Side-chain replacements in a minibinder against Copper resistance protein C

The target is Copper resistance protein C from Enterobacterales.

Target sequence: MKIPAIFPVLVMGLSSFFVSQQAMAHAHLKTAVPADKAELTESPKQLALSFTESLEPSFSKAELKNADGHIIPAGKPALDPKDKATLIVPVSTTLDKGQYEVDWTALSVDGHKTQGKYTFTVK

Starting binder sequence: QSEAERLFEELLEELMEAFDRFMDEVKKSGSPYSPRARELFREFMKALAAFLRVLPRLFRGSPERFRRAEREFVRRFGRRVIERLREL

Predicted structure:
């Protein structure tokens, strides 16, 4: 009894399609400085958000909010010159003691948008 | 509306906002050459370049949807440019 040769080709074709679909990359937050839930003794001078994929900086951002939900003015987002997957947001003001929320949006170079949020505290 | 079309709309709106910020400054100051106006134009041009780079990727695998999006961009953005120039 011979198994039709078409079955191995179909399995390899589906596997190739599945792998190809997984290669379409969304940028997920990998690490941050300050880190999620970090407790700092000094006000940070910048936010650094490192992603799993390279970003389009014109459509990527991170917004900083205090505990009352007020937006803290920040500098213009830019990529780290040495790492196109790291978004740098200058913090030009000294942050008061309290909890802060970072709301981020990332557009990957592959055209996929992701969003998330995390917190840190200045003690 | 699909995810790609939704993202197209969002990115186009952000691009047009960047253009509007430049035009608002030109209208307010009376000059496209002030340091502020030049900075806003530079940010707009960066956003335009990024939008054009991403657009074909949004519609990967569908030449018809890409061409439709391209026509929509030209029509809507071109109209906005003309509208803003006429306000000067």
């Amino acid at each position: 009894m011979k198994i039709p040769a078409i079955f191995p080709v179909l399995v390899m074709g589906l596997s190739s399609f599945f792998v190809s679909q997984q290669a379409m990359a969304h940028a997920h937050l990998k690490t941050a400085v300050p880190a999620d839930k970090a407790e700092l003794t000094e006000s940070p001078k910048q936010l650094a958000l490192s992603f799993t994929e390279s970003l389009e900086p014109s459509f990527s951002k991170a917004e900083l909010k205090n505990a009352d939900g007020h937006i803290i003015p920040a500098g213009k987002p830019a990529l780290d010159p040495k790492d196109k997957a790291t978004l740098i947001v200058p913090v030009s003001t000294t942050l008061d003691k309290g909890q802060y929320e970072v709301d981020w949006t990332a557009l990957s170079v592959d055209g996929h948008k992701t969003q998330g949020k995390y917190t840190f505290t200045v003690k | 509306q699909s995810e790609a079309e939704r993202l197209f709309e969002e990115l186009l709106e952000e691009l047009m906002e960047a253009f509007d910020r430049f035009m608002d400054e030109v209208k307010k100051s009376g000059s496209p050459y002030s340091p502020r106006a030049r900075e806003l134009f530079r940010e707009f041009m960066k956003a335009l370049a990024a939008f054009l780079r991403v657009l074909p990727r949004l519609f990967r695998g569908s030449p018809e949807r890409f061409r439709r999006a391209e026509r929509e961009f030209v029509r809507r953005f071109g109209r906005r440019v003309i509208e803003r120039l006429r306000e000067l």

Every structure and every effect on binding described here is predicted by computation, not measured.

1. The first design replaces two residues in helix 2 of the binder, Glu39 to Asp and Ala50 to Trp. It is predicted to bind far more weakly than the starting design. Glu39 has no steady contact beforehand, while Ala50 lies against target Phe59; afterward, the binder cannot be placed with confidence. A bulky indole probably does not fit where a methyl group sat, although the two replacements are not tested separately. The starting design remains the incumbent, the best design so far.

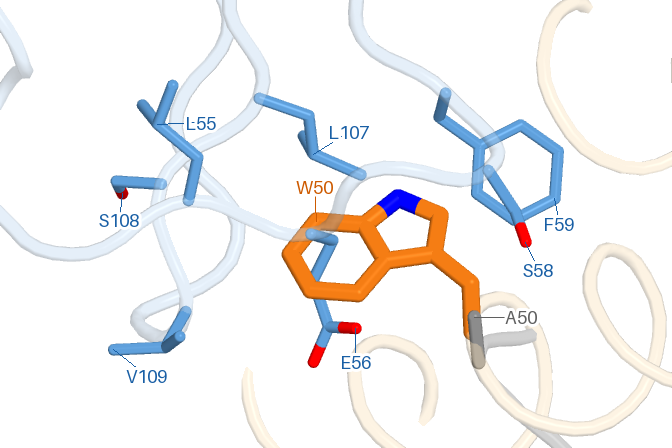
Ala50 to Trp is laid onto the earlier pose, with the old side chain gray, the new one orange, and target residues including Glu56, Phe59 and Leu107 blue. These views use one predicted model apiece and draw its polar contacts as dashes; some don't hold up in repeat predictions, and the text doesn't count them.

2. In helix 3 of the binder, the replacement is Phe77 to Leu. Predicted binding is about the same. Phe77 has no regular partner on the target, whereas in a shifted pose Leu77 and binder Val81 meet target Phe7, and binder Pro32 meets target Met1. These added nonpolar contacts bring no evident benefit, and the incumbent stays.

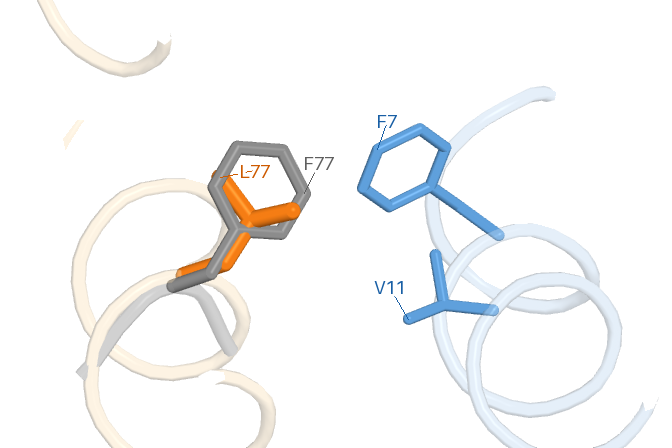
Phe77 to Leu is shown with target Phe7 and Val11, the old binder laid onto the new pose.

3. Changing Leu58 to Val, at the end of the binder's helix 2, gives a better predicted binder. Leucine rests against target Gly111, while the shorter valine only grazes it. Glycine has no side chain, so a smaller group may sit more comfortably against the backbone there, but the contacts alone do not explain the gain. Val58 is carried forward.

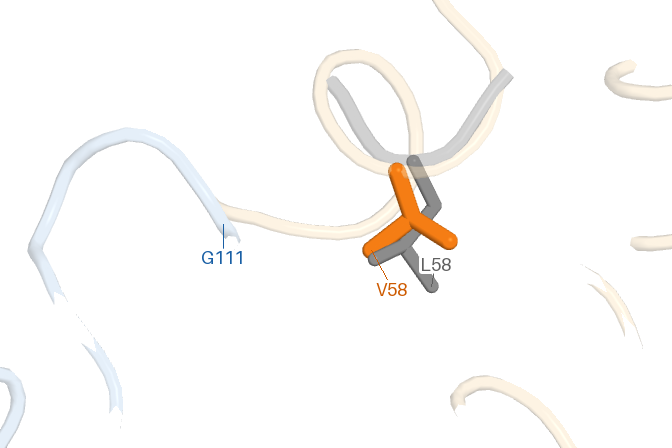
Leu58 to Val is shown beside target Gly111.

4. The neighboring binder residue changes next, Arg57 to Lys, and the design is predicted to bind more tightly than the incumbent. Both residues donate a hydrogen bond to the backbone of target Val109 and lie against target Asp110, keeping a positive charge beside an acidic loop residue. The pose shifts, and lysine's smaller charged group may suit this loop better, though the unchanged contacts offer no clear reason. Lys57 is kept.

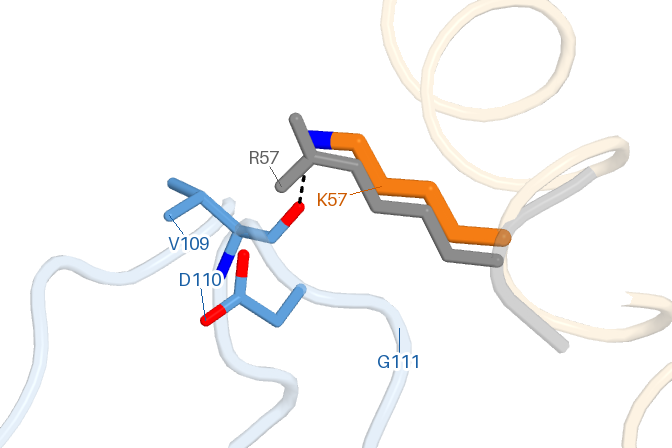
Arg57 to Lys is shown with target Val109, Asp110 and Gly111.

5. With Arg53 to Glu in helix 2 of the binder, the design is expected to be a much weaker binder. Arg53 forms a salt bridge with target Glu56. Glutamate instead puts a negative charge close to that carboxylate, and the pose moves. Exchanging attraction for repulsion is the likely cause, and the incumbent retains Arg53.

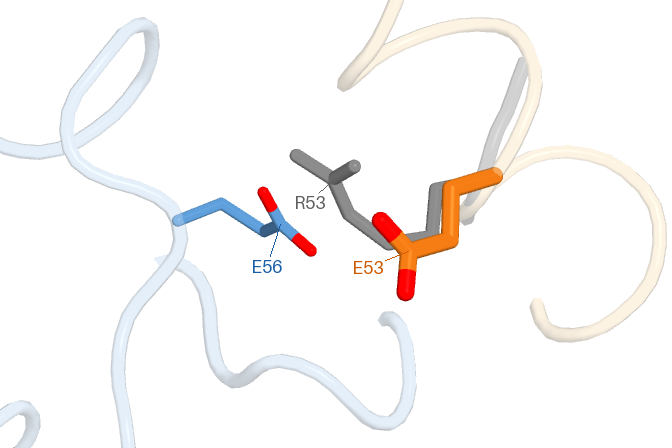
Arg53 to Glu is shown next to target Glu56.

6. In helix 1 of the binder, the replacement is Leu7 to Glu. The result is far inferior by the score. Leu7 lies along Lys113 on a target strand, and with glutamate no reliable pose emerges. An acid might seem a natural partner for lysine, but lysine also has a long hydrocarbon stem, and it is probably this nonpolar surface that leucine uses. Leu7 stays.

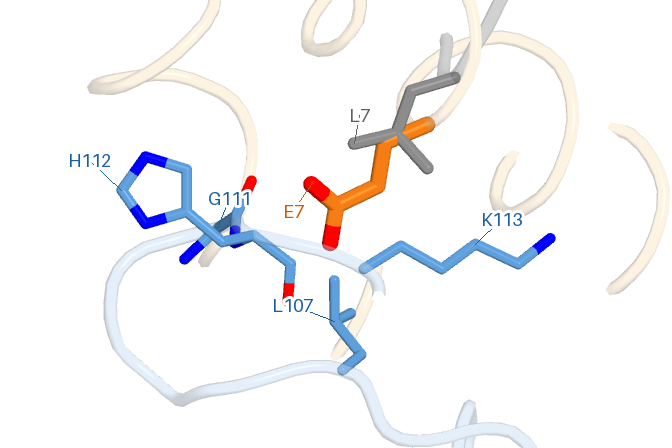
Leu7 to Glu is laid onto the earlier pose, with target Leu107, Gly111, His112 and Lys113.

7. One turn along the same binder helix, Leu11 to Met yields a poorer predicted binder. Leucine touches both Phe59 and Leu107 of the target. In the shifted pose methionine keeps only Phe59, and binder Leu7 takes up a contact with Leu107. Both side chains are hydrophobic, so the branched leucine may simply fit this patch better than the flexible, unbranched methionine. The replacement is dropped.

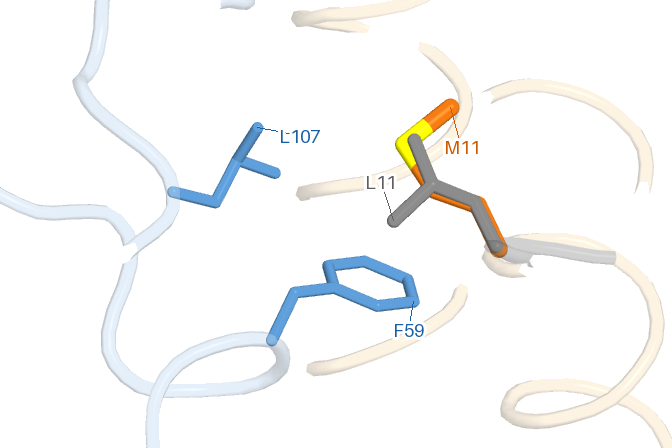
Leu11 to Met is shown with target Phe59 and Leu107.

8. This design combines Lys46 to Asn and Phe51 to Ile in helix 2 of the binder. It is predicted to bind more weakly. Either residue at position 46 only brushes target Ser58, and either at position 51 contacts target Phe59. Binder Ala47, Val58 and Val81 gain contacts with target Phe59, Gly111 and Phe7 respectively, but binder Leu11 loses target Leu107. Altered hydrophobic packing may be responsible, though this design alone cannot divide the effect between the replacements. Neither is kept.

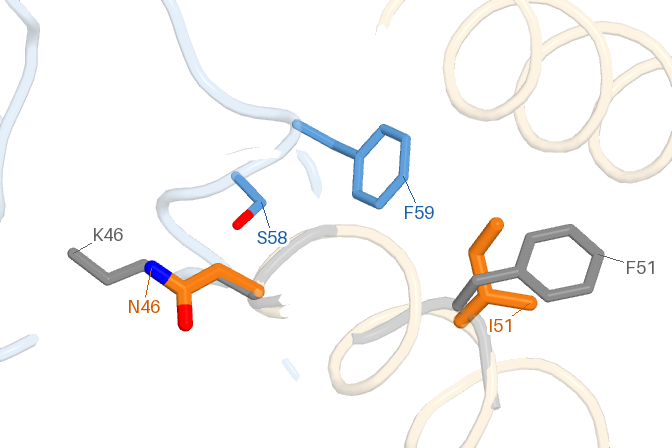
Phe51 to Ile and Lys46 to Asn are shown with target Ser58 and Phe59.

9. Made alone, the binder replacement Phe51 to Ile gives a far poorer predicted binder than the incumbent. Isoleucine still reaches target Phe59, as binder Ala47 now does, but binder Leu11 and Val54 both lose target Leu107. The flat aromatic ring plausibly seats the binder against Phe59 in a way that a branched aliphatic group cannot. The milder loss in design 8 suggests that Asn46 partly compensates there, for reasons the contacts leave unclear. Phe51 is retained.

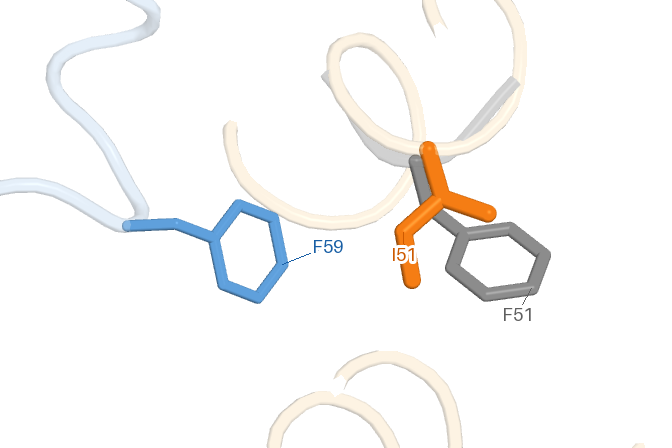
Phe51 to Ile is shown against target Phe59.

10. Helix 1 of the binder receives Ala18 to Ile, and the design is superior by the score. Alanine makes no lasting contact, while isoleucine just reaches target Ser58. The pose adjusts, bringing binder Ala50 against target Glu56. Because the direct contact is so light, the benefit may come from how the larger side chain settles the binder as a whole. This design becomes the incumbent.

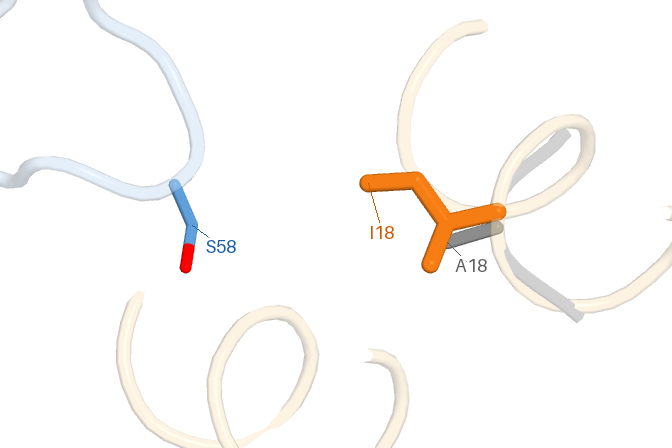
Ala18 to Ile is shown near target Ser58.

11. Changing binder Leu7 to Gln produces a design predicted to bind much more weakly. In a shifted pose, glutamine keeps the contact with target Lys113 and adds a hydrogen bond to the backbone of target Gly111. Since glutamine is neutral, charge alone cannot account for the losses at this position. A polar group must give up water to enter an interface, and the new bond probably repays neither that cost nor the loss of leucine's nonpolar surface. The incumbent is unchanged.

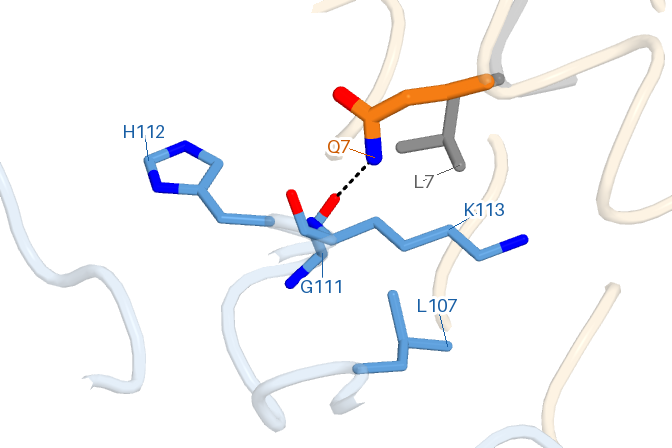
Leu7 to Gln is shown with target Leu107, Gly111, His112 and Lys113.

12. Two binder acids are shortened together, Glu14 to Asp in helix 1 and Glu43 to Asp in helix 2. The design is expected to be a stronger binder. Position 14 stays against target Phe59 but gives up a salt bridge with target Lys113, while position 43 keeps its salt bridge with target Lys76 but no longer packs along it. As the pose shifts, binder Leu15 reaches Phe59, binder Glu39 also pairs with Lys76, and binder Ala50 leaves target Glu56. Better enclosure of Phe59 and added charge pairing may outweigh the losses, but neither replacement can be credited alone. Both are carried forward.

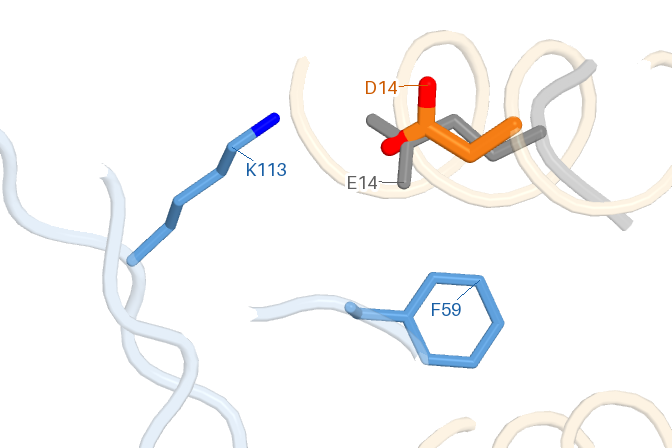
Glu14 to Asp is shown with target Phe59 and Lys113.

13. On this new incumbent, the replacement is Phe51 to Ile. The design is far inferior by the score. Ile51 maintains contact with target Phe59, but the pose changes and binder Leu15 loses its hold on that ring. In every design with this isoleucine, some other hydrophobic contact disappears, which suggests that Phe51 supports the packing around it. The phenylalanine stays.

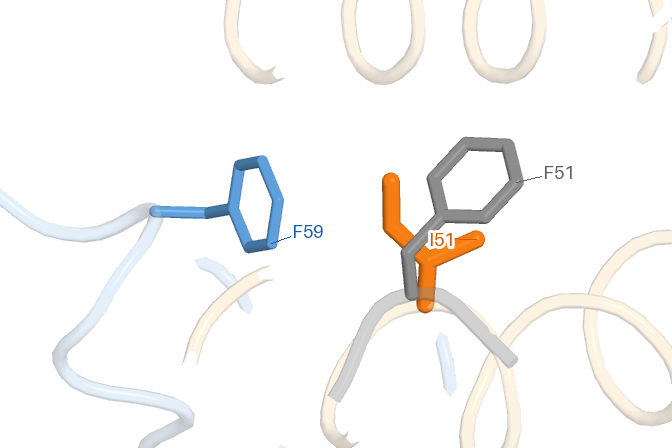
Phe51 to Ile is shown with target Phe59, the old binder laid onto the new pose.

14. With binder Leu7 to Asp, the design is expected to be a far weaker binder. Where leucine lies against target Lys113, the short aspartate only skims it and target Gly111. The shifted pose lets binder Asp14 form a salt bridge with Lys113 and binder Val54 meet Gly111, without making up the loss. Glutamate, glutamine and aspartate together point to a need for nonpolar surface at position 7, and leucine is kept.

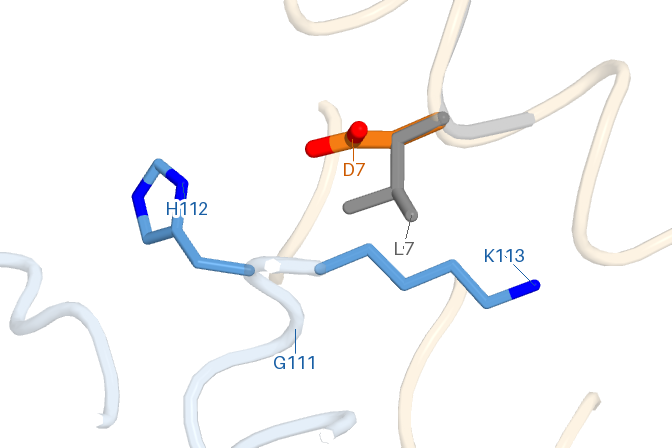
Leu7 to Asp is shown with target Gly111, His112 and Lys113.

15. The replacement Leu11 to Met is made in the current incumbent, and the design is predicted to bind more weakly. The pose shifts, but this time methionine preserves leucine's contacts with both Phe59 and Leu107 of the target. Losing Leu107, as in design 7, therefore cannot be the general explanation; a poorer match of shape or the cost of ordering a flexible chain would fit both results. Leu11 remains.

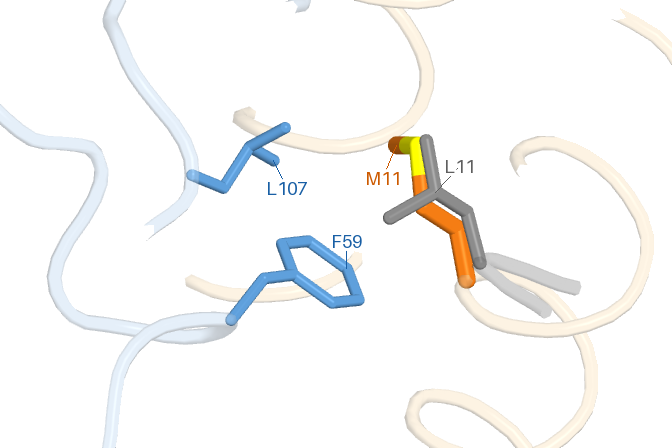
Leu11 to Met is shown beside target Phe59 and Leu107.

16. In helix 2 of the binder, Val54 to Tyr gives a much poorer predicted binder. Valine sits against target Glu56 and Leu107. Tyrosine keeps these partners, extends to target Val109, Asp110 and Gly111, and hydrogen-bonds to the Val109 backbone. The binder moves, and although its Ala50 gains target Glu56, its Leu15 loses target Phe59 and its Glu39 loses the salt bridge with target Lys76. The large ring seems to win local contacts by displacing the rest of the interface, and Val54 is retained.

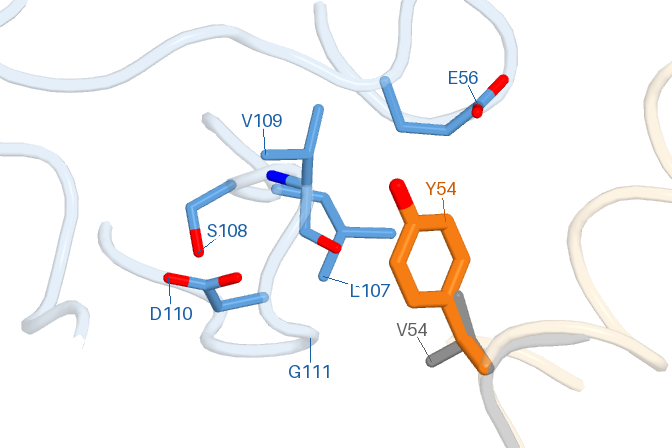
Val54 to Tyr is shown with target Glu56 and the stretch from Leu107 to Gly111.

17. Helix 3 of the binder takes two replacements, Arg65 to Gln and Arg79 to Glu. The design is about level with the incumbent by the score. Neither position has a steady target contact before or after, which probably explains why the change in charge matters little even though the pose shifts. Neither replacement is adopted.

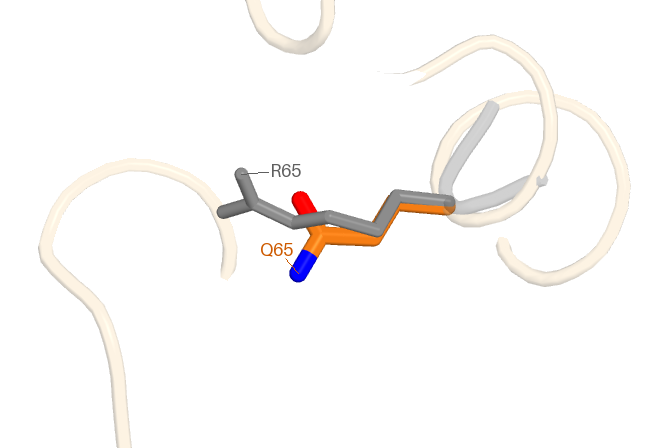
Arg65 to Gln is shown with no target residue close enough to be drawn.

The best design overall is design 12, which carries Glu14 to Asp, Ala18 to Ile, Glu43 to Asp, Arg57 to Lys and Leu58 to Val. It is predicted to bind far more tightly than the starting design, and its interface is modelled with confidence.

Final binder sequence: QSEAERLFEELLEDLMEIFDRFMDEVKKSGSPYSPRARELFRDFMKALAAFLRVLPKVFRGSPERFRRAEREFVRRFGRRVIERLREL

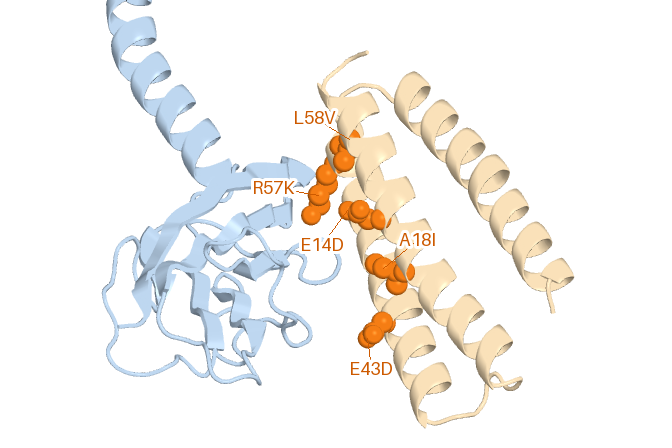
The final complex is shown with the target pale blue, the binder pale orange, and the side chains that differ from the start as orange spheres.

Against this target, the predictions favor closely fitted hydrophobic packing on Phe59 and Leu107. Binder Leu11 spans both, the aromatic Phe51 joins Leu15 and the small Ala47 and Ala50 around Phe59, and the compact Val54 meets Leu107. Binder position 7 does best with nonpolar leucine, even though its partner is target Lys113.

Around that center, the favored design pairs opposite charges: binder Arg53 with target Glu56, binder Glu39 and Asp43 with target Lys76, and binder Glu10 with target Lys113. Binder Lys57 and Arg60 hydrogen-bond to the target backbone at Val109 and Asp110, respectively. The predictions also prefer valine at binder position 58, isoleucine at 18, and aspartates at 14 and 43 taken together. They disfavor polar residues at 7, methionine at 11, isoleucine at 51, an acid at 53, and a large ring at 54 and probably at 50, even where such a side chain makes new contacts of its own.